# Designing a minibinder for the C-terminal domain of dihydroxyacetone kinase

The target is the C-terminal domain of dihydroxyacetone kinase from Oceanospirillales. Its binding site is a mostly helical surface, edged by loops, that mixes aromatic, aliphatic and polar side chains.

Target sequence: MKILSTMDITGMLESAAAHVMSSIQELNELDTQIGDGDHGTTMKRVMSSLCKTLETDTENDTKTLLDSIGWNIMSQDGGSAGMLMGMFFSGLAKGIEPDQTAEERMSAMLKHGADALLSGSGAGVGEKTMVDALVPAVSTFEETIKGGGDFLQAMRLSSIAARQGAEDSKKMLPTRGRAKNLKERALGVADPGATSIALIFEGFYHYCEHRGLYD

Starting binder, 92 residues: VSDFDISEEEFDKRLEKLFDDVIEKSGDNIDLDEAAEKLKEIFKEFFGENEFHDEMFDEGAKFFKSQPDESEKEAAKQLFRFARKLYDAKNA

Predicted structure:
């Protein structure tokens, strides 16, 4: 892709929402084991809000659209997960500038989205949170582009890195929230938040891959 | 009772007092920008200087003011709910 258009960004977001929506039961099952059992339900509200904003906000530029997505999510009752996801999406808006290639735009979007989520969370890698999938995904995208990879390869490798981060979270002990009281009982279970990030990046890649198939 | 439990109780009291001052003492003329500035002050006491928190309160005040068919009082309530959620996200 030479340019990452508003249509491309909305397609990626819709694909991410569909990917998460298809996995609500999995997310709730993970969260039952190490949390309150409602992470999937929370992500359903997040993605429903995102899809509603896409449906009703058809005339705004890309930057305004992403910012509205984030703030509409943060305005609802979605707990910490909803707040962090809203910060991520509104953060993506900060990466939109004129005259960007697809690689430049996606790189800037992911950098600002990750920075916002990290700032809102205060967590680092290894603490069994969304950060454990998000940081590897964004780092891998940047490293792939810097290494001379193209947009589609960077999206693919970033989705694989996000999933690996969620898988790696199985070995981590929670340091935050109610989950920290589980101690070693949390081992062997992927963090539901990190799994949500993996699903989102897999949805992003799914759109990008399938767009080539319809050419 | 842990230090986190005491700190959360203190935060809730500070937030509730500010909310009452903003809603009750301002009547129907609520200045959300002023409320956002005072919320930044509370956050600085609990988390220290944090440019991200300052940006979130400025952007939040702007967003909640712009909502169609919302009173200034409802916008203020939304800003204070947002402040509570921001606190919870930081400690989650």
């Amino acid at each position: 892709m030479k340019i990452l258009s508003t249509m491309d960004i909305t397609g990626m977001l819709e694909s991410a929402a569909a990917h998460v929506m298809s996995s609500i039961q999995e997310l709730n099952e993970l969260d039952t084991q190490i949390g309150d059992g409602d992470h999937g339900t929370t992500m359903k509200r997040v993605m429903s809000s995102l899809c509603k904003t896409l449906e009703t906000d058809t005339e705004n530029d890309t930057k305004t659209l992403l910012d509205s997505i984030g703030w509409n999510i943060m305005s609802q009752d979605g707990g910490s997960a909803g707040m962090l996801m809203g910060m991520f999406f509104s953060g993506l808006a900060k990466g939109i500038e004129p005259d960007q290639t697809a690689e430049e735009r996606m790189s800037a979007m992911l950098k600002h989205g990750a920075d916002a989520l990290l700032s809102g969370s205060g967590a680092g890698v290894g603490e069994k949170t969304m950060v454990d999938a998000l940081v590897p995904a964004v780092s891998t995208f940047e490293e792939t582009i810097k290494g001379g990879g193209d947009f589609l390869q960077a999206m693919r490798l970033s989705s694989i890195a996000a999933r690996q981060g969620a898988e790696d979270s199985k070995k981590m002990l929670p340091t935050r929230g109610r989950a920290k009281n589980l101690k070693e009982r949390a081992l062997g279970v992927a963090d539901p938040g990190a799994t949500s990030i993996a699903l989102i990046f897999e949805g992003f890649y799914h759109y990008c891959e399938h767009r080539g198939l319809y050419d | 009772v842990s230090d986190f439990d005491i700190s959360e109780e203190e935060f809730d009291k500070r937030l509730e007092k500010l909310f009452d001052d903003v809603i009750e003492k301002s009547g129907d003329n609520i200045d959300l920008d002023e409320a956002a500035e005072k919320l930044k002050e509370i956050f600085k006491e609990f988390f220290g200087e944090n440019e991200f928190h300052d940006e979130m309160f400025d952007e939040g005040a702007k967003f909640f003011k712009s909502q169609p068919d919302e009173s200034e009082k409802e916008a203020a309530k939304q800003l204070f709910r947002f402040a509570r959620k921001l606190y919870d996200a930081k400690n989650a």

All structures and outcomes here are model predictions; none comes from an experiment.

The binder meets the site with helices 3 and 4. Its Phe52 lies against target Met87, Ala116, Ser119 and Gly120, while its Met56, Glu59, Phe63 and Phe82 gather around target Trp71. Binder Lys85 and Lys90 form hydrogen bonds to the target's backbone.

Every edit is in the binder, and each mutant is built on and compared with the baseline, the best design so far.

## p.Phe82Gln

Is the p.Phe82Gln mutant predicted to bind more tightly than the baseline? No, predicted binding is far weaker.

Phe82, on helix 4, rests against target Trp71 and Met83. Glutamine reaches both, but a polar amide is probably a poor substitute for a ring between these greasy side chains. Binder Phe52 also shifts, leaving target Met87 and Gly120 for Asp115. The starting design remains the baseline.

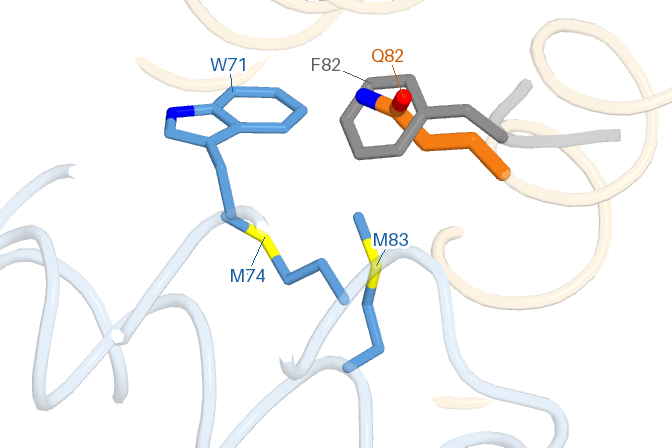
The p.Phe82Gln edit beside target Trp71, Met74 and Met83, with the old side chain gray, the new one orange and target residues blue. Throughout, dashed lines are the polar contacts of just the one model drawn; the discussion ignores those that don't recur across predictions.

## p.Phe63Met

Is predicted binding stronger or weaker with p.Phe63Met? Much weaker.

At this helix 3 position, both side chains touch target Trp71, so the contacts alone do not explain the drop. A flat, rigid ring may suit the tryptophan better than a flexible chain does. Phe63 stays.

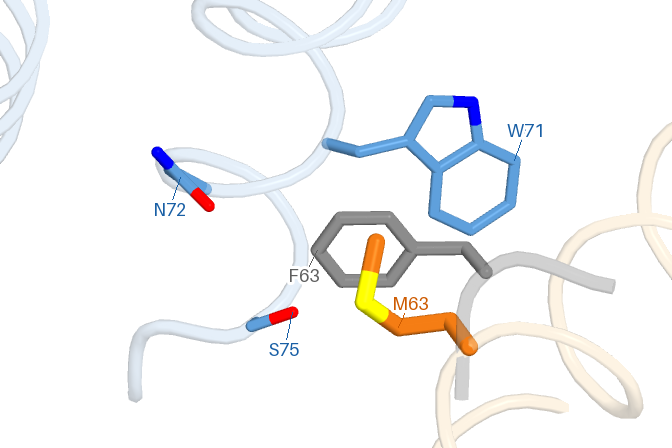
The p.Phe63Met edit with target Trp71, Asn72 and Ser75.

## p.Pro68Lys/p.Leu86Phe/p.Ala92Ser

How does p.Pro68Lys/p.Leu86Phe/p.Ala92Ser affect predicted binding? It improves it.

On helix 4, Leu86 only grazes target Met83 and Met87, whereas the larger phenylalanine settles against Met87. At the binder's tail, Ser92 turns a glancing contact with target Ser80 into a hydrogen bond. Loop position 68 has no lasting target contact either way. Better nonpolar filling and the new bond are both plausible causes, but neither is isolated. All three edits enter the baseline.

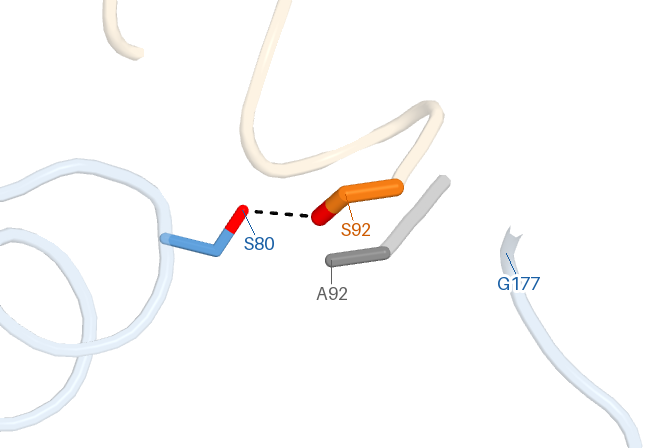
The p.Ala92Ser edit with target Ser80 and Gly177.

## p.Phe52Tyr

Is p.Phe52Tyr tolerated without loss of predicted affinity? Yes, predicted affinity is about the same.

Tyrosine, on helix 3, gives up phenylalanine's contacts with target Met87, Ala116 and Gly120. It keeps Ser119 and lies against Asp115, forming a hydrogen bond with it. Among other shifts, binder His53 bonds to the backbone of target Ser119. The polar gains seem to offset the lost packing, and the baseline keeps Phe52.

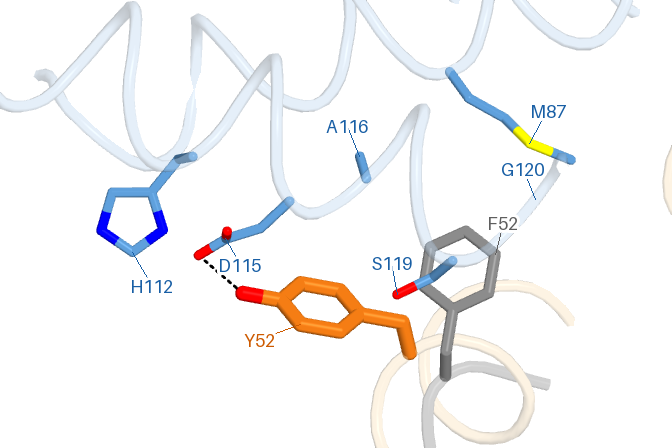
The p.Phe52Tyr edit with target Met87, His112, Asp115, Ala116, Ser119 and Gly120.

## p.Glu59Val/p.Phe63His/p.Ala89His

What does p.Glu59Val/p.Phe63His/p.Ala89His do to the modelled bound state? It leaves its stability essentially unaltered.

Val59, on helix 3, still touches target Trp71, but loses both a salt bridge to Lys94 and an unfavorable approach to Asp67. His63 keeps a ring against Trp71 while losing target Ser68.

On helix 4, Ala89 touches only target Met83. Histidine also reaches Leu84 and forms hydrogen bonds to Ser80 and the Gly120 backbone. Meanwhile, binder Lys85 loses its backbone bonds to target Met74 and Gln76 and its contact with Met83. Gains and losses may cancel, and no edit is kept.

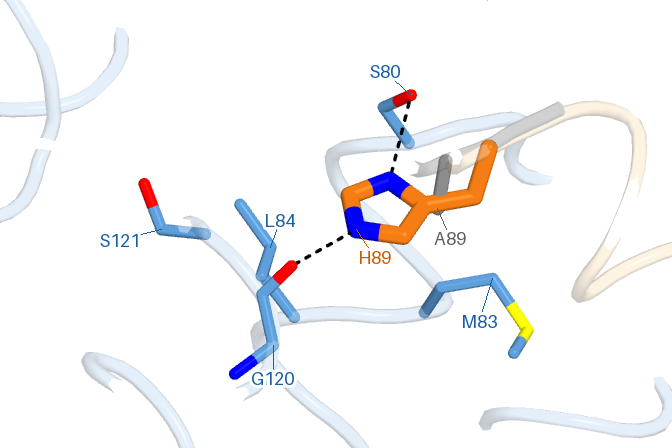
The p.Ala89His edit with target Ser80, Met83, Leu84, Gly120 and Ser121.

## p.Phe52Met/p.Phe64Val/p.Arg81Asn

Does the model have p.Phe52Met/p.Phe64Val/p.Arg81Asn binding more tightly than the baseline? No, predicted binding is essentially unchanged.

Met52 lies against target Asp115 and Ser119, away from Met87, Ala116 and Gly120. Val64, on helix 3, loses phenylalanine's contact with target Trp71, and position 81 on helix 4 engages the target in neither form. New contacts may compensate, including binder His53 with the target Ser119 backbone and binder Phe63 with target Ser75. The baseline stands.

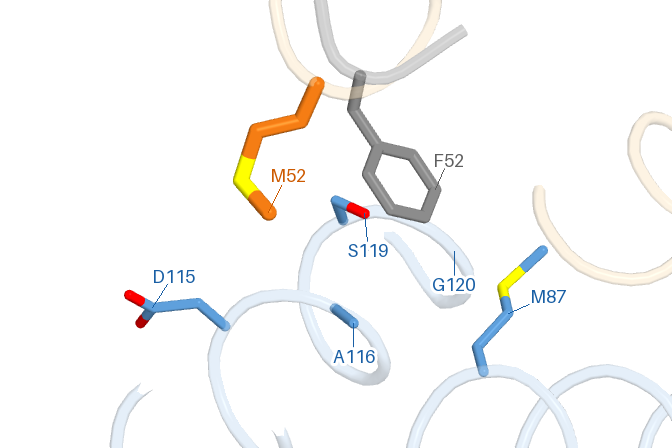
The p.Phe52Met edit with target Met87, Asp115, Ala116, Ser119 and Gly120.

## p.Phe82Val

Stronger or weaker: which describes predicted binding with p.Phe82Val? Weaker.

Valine keeps the contact with target Trp71 but no longer reaches Met83. Being nonpolar is apparently not enough here, and the side chain may also need to span the gap between the two. Phe82 stays.

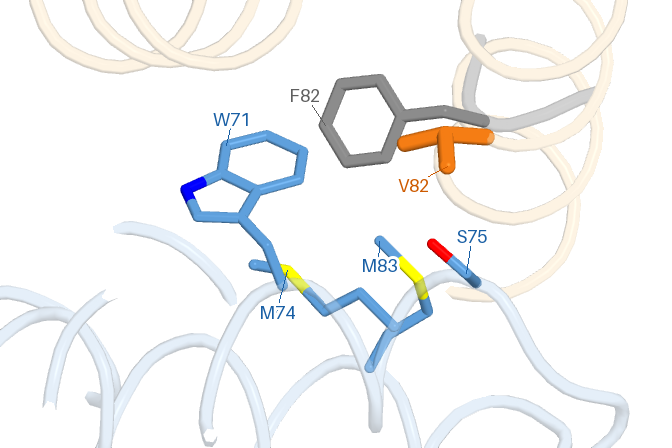
The p.Phe82Val edit with target Trp71, Met74, Ser75 and Met83.

## p.Phe52Leu/p.Phe63Ala/p.Gln67Asp

How is computed binding affected by p.Phe52Leu/p.Phe63Ala/p.Gln67Asp? Negatively.

Leu52 moves toward target Asp115 and Ser119, as methionine does, and binder His53 again bonds to the Ser119 backbone. Ala63 loses target Ser68 and offers Trp71 only a methyl group. In a binder loop, Asp67 drops glutamine's faint contact with target Asn72. Removing the ring at 63 is a likely cause, given the earlier p.Phe63Met result, but the edits are not separated. None is carried forward.

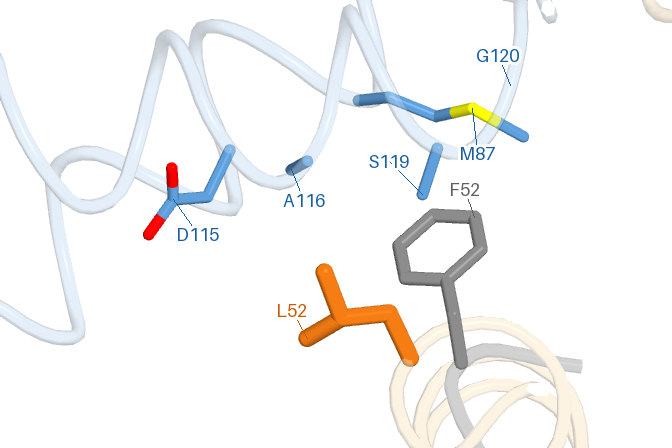
The p.Phe52Leu edit with target Met87, Asp115, Ala116, Ser119 and Gly120.

## p.Glu55Ser/p.Gln67Met/p.Phe82Trp

Does predicted affinity hold up under p.Glu55Ser/p.Gln67Met/p.Phe82Trp? No, it falls sharply.

Ser55 removes a salt bridge from helix 3 to target Lys94, and Met67 finds no lasting partner. Trp82 keeps target Trp71 and Met83 and adds Met74, yet binder Phe52 comes away from target Met87, Ala116 and Ser119. The bulkier ring may pry the interface apart, though the lost salt bridge could also be responsible. The baseline is unchanged.

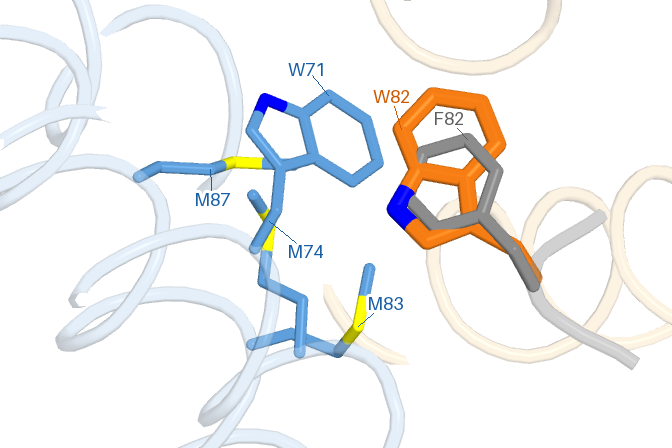
The p.Phe82Trp edit with target Trp71, Met74, Met83 and Met87.

## p.Gln67Met/p.Lys85Arg/p.Lys90Asn

How would you characterise the effect of p.Gln67Met/p.Lys85Arg/p.Lys90Asn on the bound state? It is predicted to be destabilised.

Both lysines are on helix 4. Lys85 bonds to the backbone of target Met74, Ser75 and Gln76; arginine keeps the Met74 and Ser75 bonds but merely touches Gln76. The shorter Asn90 loses lysine's bond to the target Ser119 backbone and only brushes Gly120. Met67 again has no steady partner, and binder Glu55 loses its salt bridge to target Lys94. These lost polar links probably add up, and the edits are dropped.

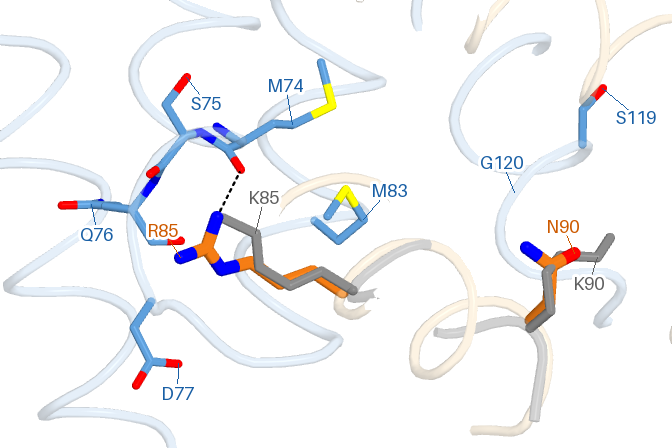
The p.Lys85Arg and p.Lys90Asn edits with target Met74, Ser75, Gln76, Asp77, Met83, Ser119 and Gly120.

## p.Phe52Val

Is the p.Phe52Val mutant expected to bind more tightly than the baseline? No, its predicted binding is weaker.

Valine retains target Ala116 and Ser119 but loses Met87 and Gly120. New hydrogen bonds from binder His53 and Lys90 to the target backbone do not make up for this. Tyrosine and methionine also leave Met87 without an overall penalty, so valine's small size is the likelier problem. Phe52 stays.

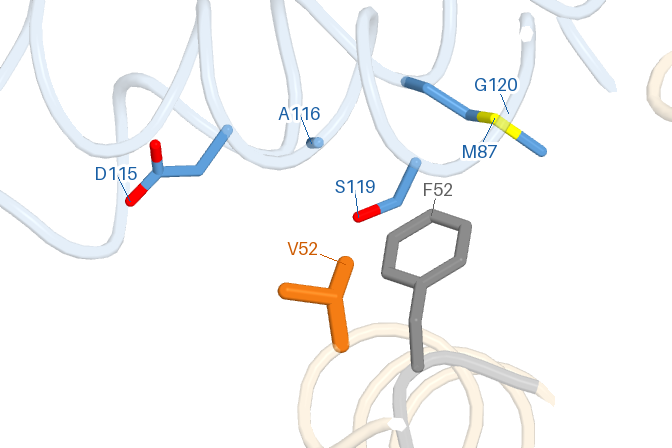
The p.Phe52Val edit with target Met87, Asp115, Ala116, Ser119 and Gly120.

## p.Ala89Leu

Does p.Ala89Leu make predicted binding stronger or weaker? Stronger.

Where alanine touches only target Met83, leucine fits against Ser80, Leu84, Met87 and Gly120. It appears to fill a partly empty, largely nonpolar space. Unlike in the mutant containing His89, binder Lys85 keeps its backbone bonds. Leu89 joins the baseline.

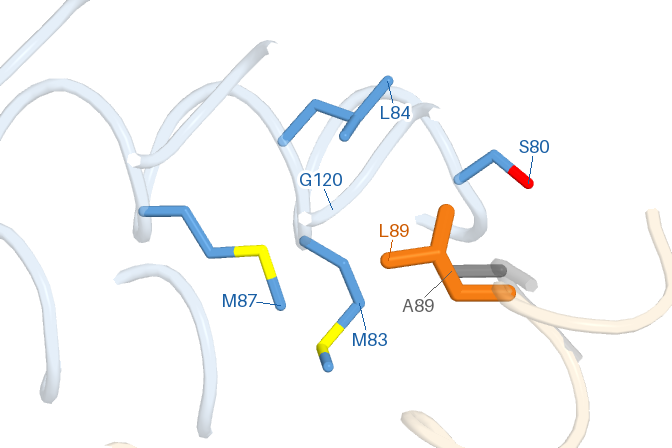
The p.Ala89Leu edit with target Ser80, Met83, Leu84, Met87 and Gly120.

## p.Phe52Tyr/p.Glu59Leu/p.Arg81Gln

How does predicted binding respond to p.Phe52Tyr/p.Glu59Leu/p.Arg81Gln? It weakens.

Tyr52 touches target Ala116 and Ser119 but loses Met87 and Gly120, this time with no hydrogen bond to Asp115 in return. Leu59 keeps target Trp71 and loses the Lys94 salt bridge, while position 81 still has no steady contact. Since Tyr52 and a nonpolar residue at 59 each appear in earlier neutral mutants, the cost may depend on the combination or the changed baseline. The edits are not kept.

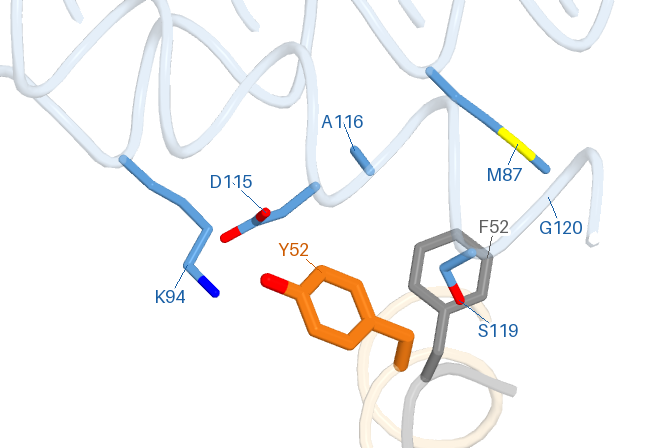
The p.Phe52Tyr edit with target Met87, Lys94, Asp115, Ala116, Ser119 and Gly120.

## p.Asp88Glu

Can the binder take p.Asp88Glu without losing predicted affinity? Yes, predicted affinity barely moves.

In this baseline, Asp88 on helix 4 makes no lasting contact with the target, and neither does glutamate. A slightly longer acid with no partner has little to change. Asp88 stays.

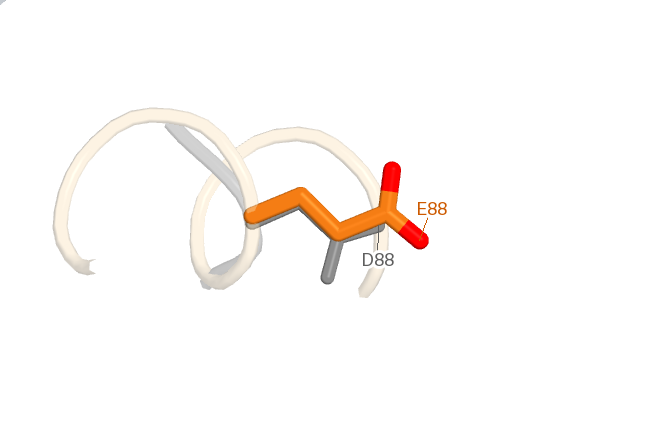
The p.Asp88Glu edit, with no target residue near enough to be drawn.

## p.Glu59Asp/p.Phe63His/p.Ser92Ala

What is the impact of p.Glu59Asp/p.Phe63His/p.Ser92Ala on the modelled bound state? It is about as stable as before.

Asp59 keeps target Trp71 and the Lys94 salt bridge without crowding the like charge of target Asp67. His63 again loses target Ser68 but holds a ring against Trp71. Ser92 only skims target Ser80 in this baseline, as does alanine, which suggests that its earlier hydrogen bond is dispensable. The baseline stands.

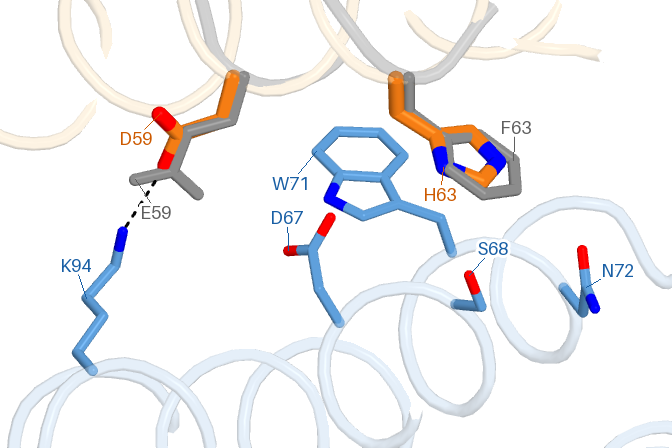
The p.Phe63His and p.Glu59Asp edits with target Asp67, Ser68, Trp71, Asn72 and Lys94.

## p.Phe64Tyr/p.Phe82Ser/p.Leu89Gly

Is p.Phe64Tyr/p.Phe82Ser/p.Leu89Gly predicted to bind more tightly than the baseline? No, predicted binding is far weaker.

The model cannot place this mutant reliably, so its contacts are unknown. Tyr64 adds a hydroxyl to a ring that borders target Trp71 in the baseline. Ser82 removes the ring between target Trp71 and Met83, and Gly89 removes the side chain beside target Leu84 and Met87 and may loosen helix 4. Losing these nonpolar anchors together is the likely cause. No edit is kept.

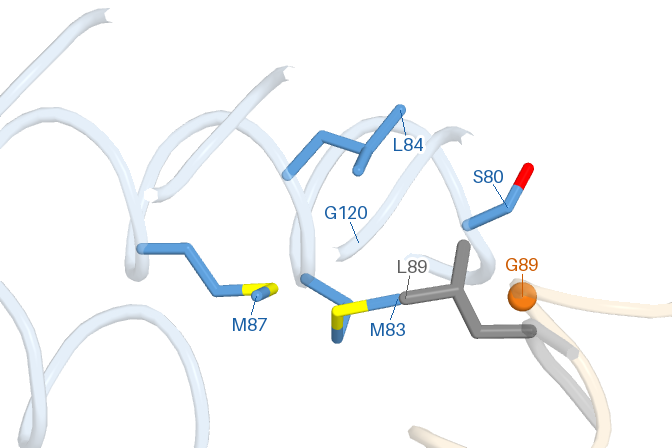
The p.Leu89Gly edit with target Ser80, Met83, Leu84, Met87 and Gly120.

## The best design and what the target favors

The best design carries p.Pro68Lys/p.Leu86Phe/p.Ala89Leu/p.Ala92Ser. It is predicted to bind better than the starting binder, and its interface is modelled with confidence.

Final sequence: VSDFDISEEEFDKRLEKLFDDVIEKSGDNIDLDEAAEKLKEIFKEFFGENEFHDEMFDEGAKFFKSQKDESEKEAAKQLFRFARKFYDLKNS

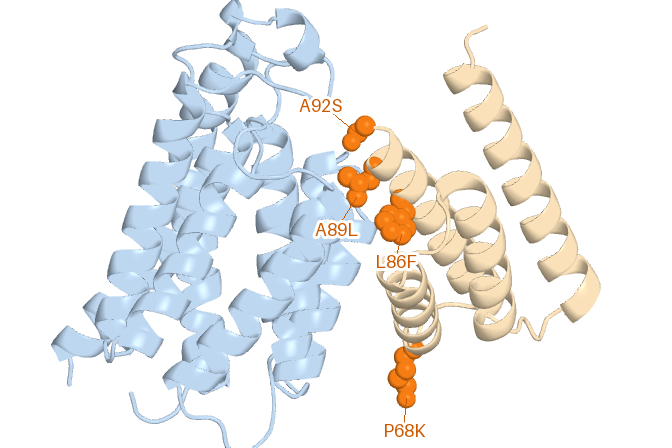
The whole final complex, with the target pale blue, the binder pale orange and side chains that differ from the start as orange spheres.

The predictions favor covering the target's nonpolar patch of Trp71, Met74, Met83, Leu84 and Met87 with well-fitted side chains. Binder position 82 does best with phenylalanine, spanning Trp71 and Met83. Position 63 favors a flat ring against Trp71: phenylalanine, or histidine in the combinations tried. Leucine at 89 is the one gain traced to a single edit. Phe86 and Met56 complete the cover, although neither is tested alone.

Binder position 52 favors a large side chain near target Ser119, with phenylalanine as the dependable choice. Around the edge, the predictions support keeping binder Lys85 and Lys90 for their bonds to the target backbone, and an acid within reach of target Lys94, though this evidence comes from combined edits. Binder positions 81, 88 and 92 appear to contribute little directly.

The predictions argue against small or polar residues at 82, methionine at 63 and valine at 52. They also counsel caution with tryptophan at 82 and with removing several anchors at once.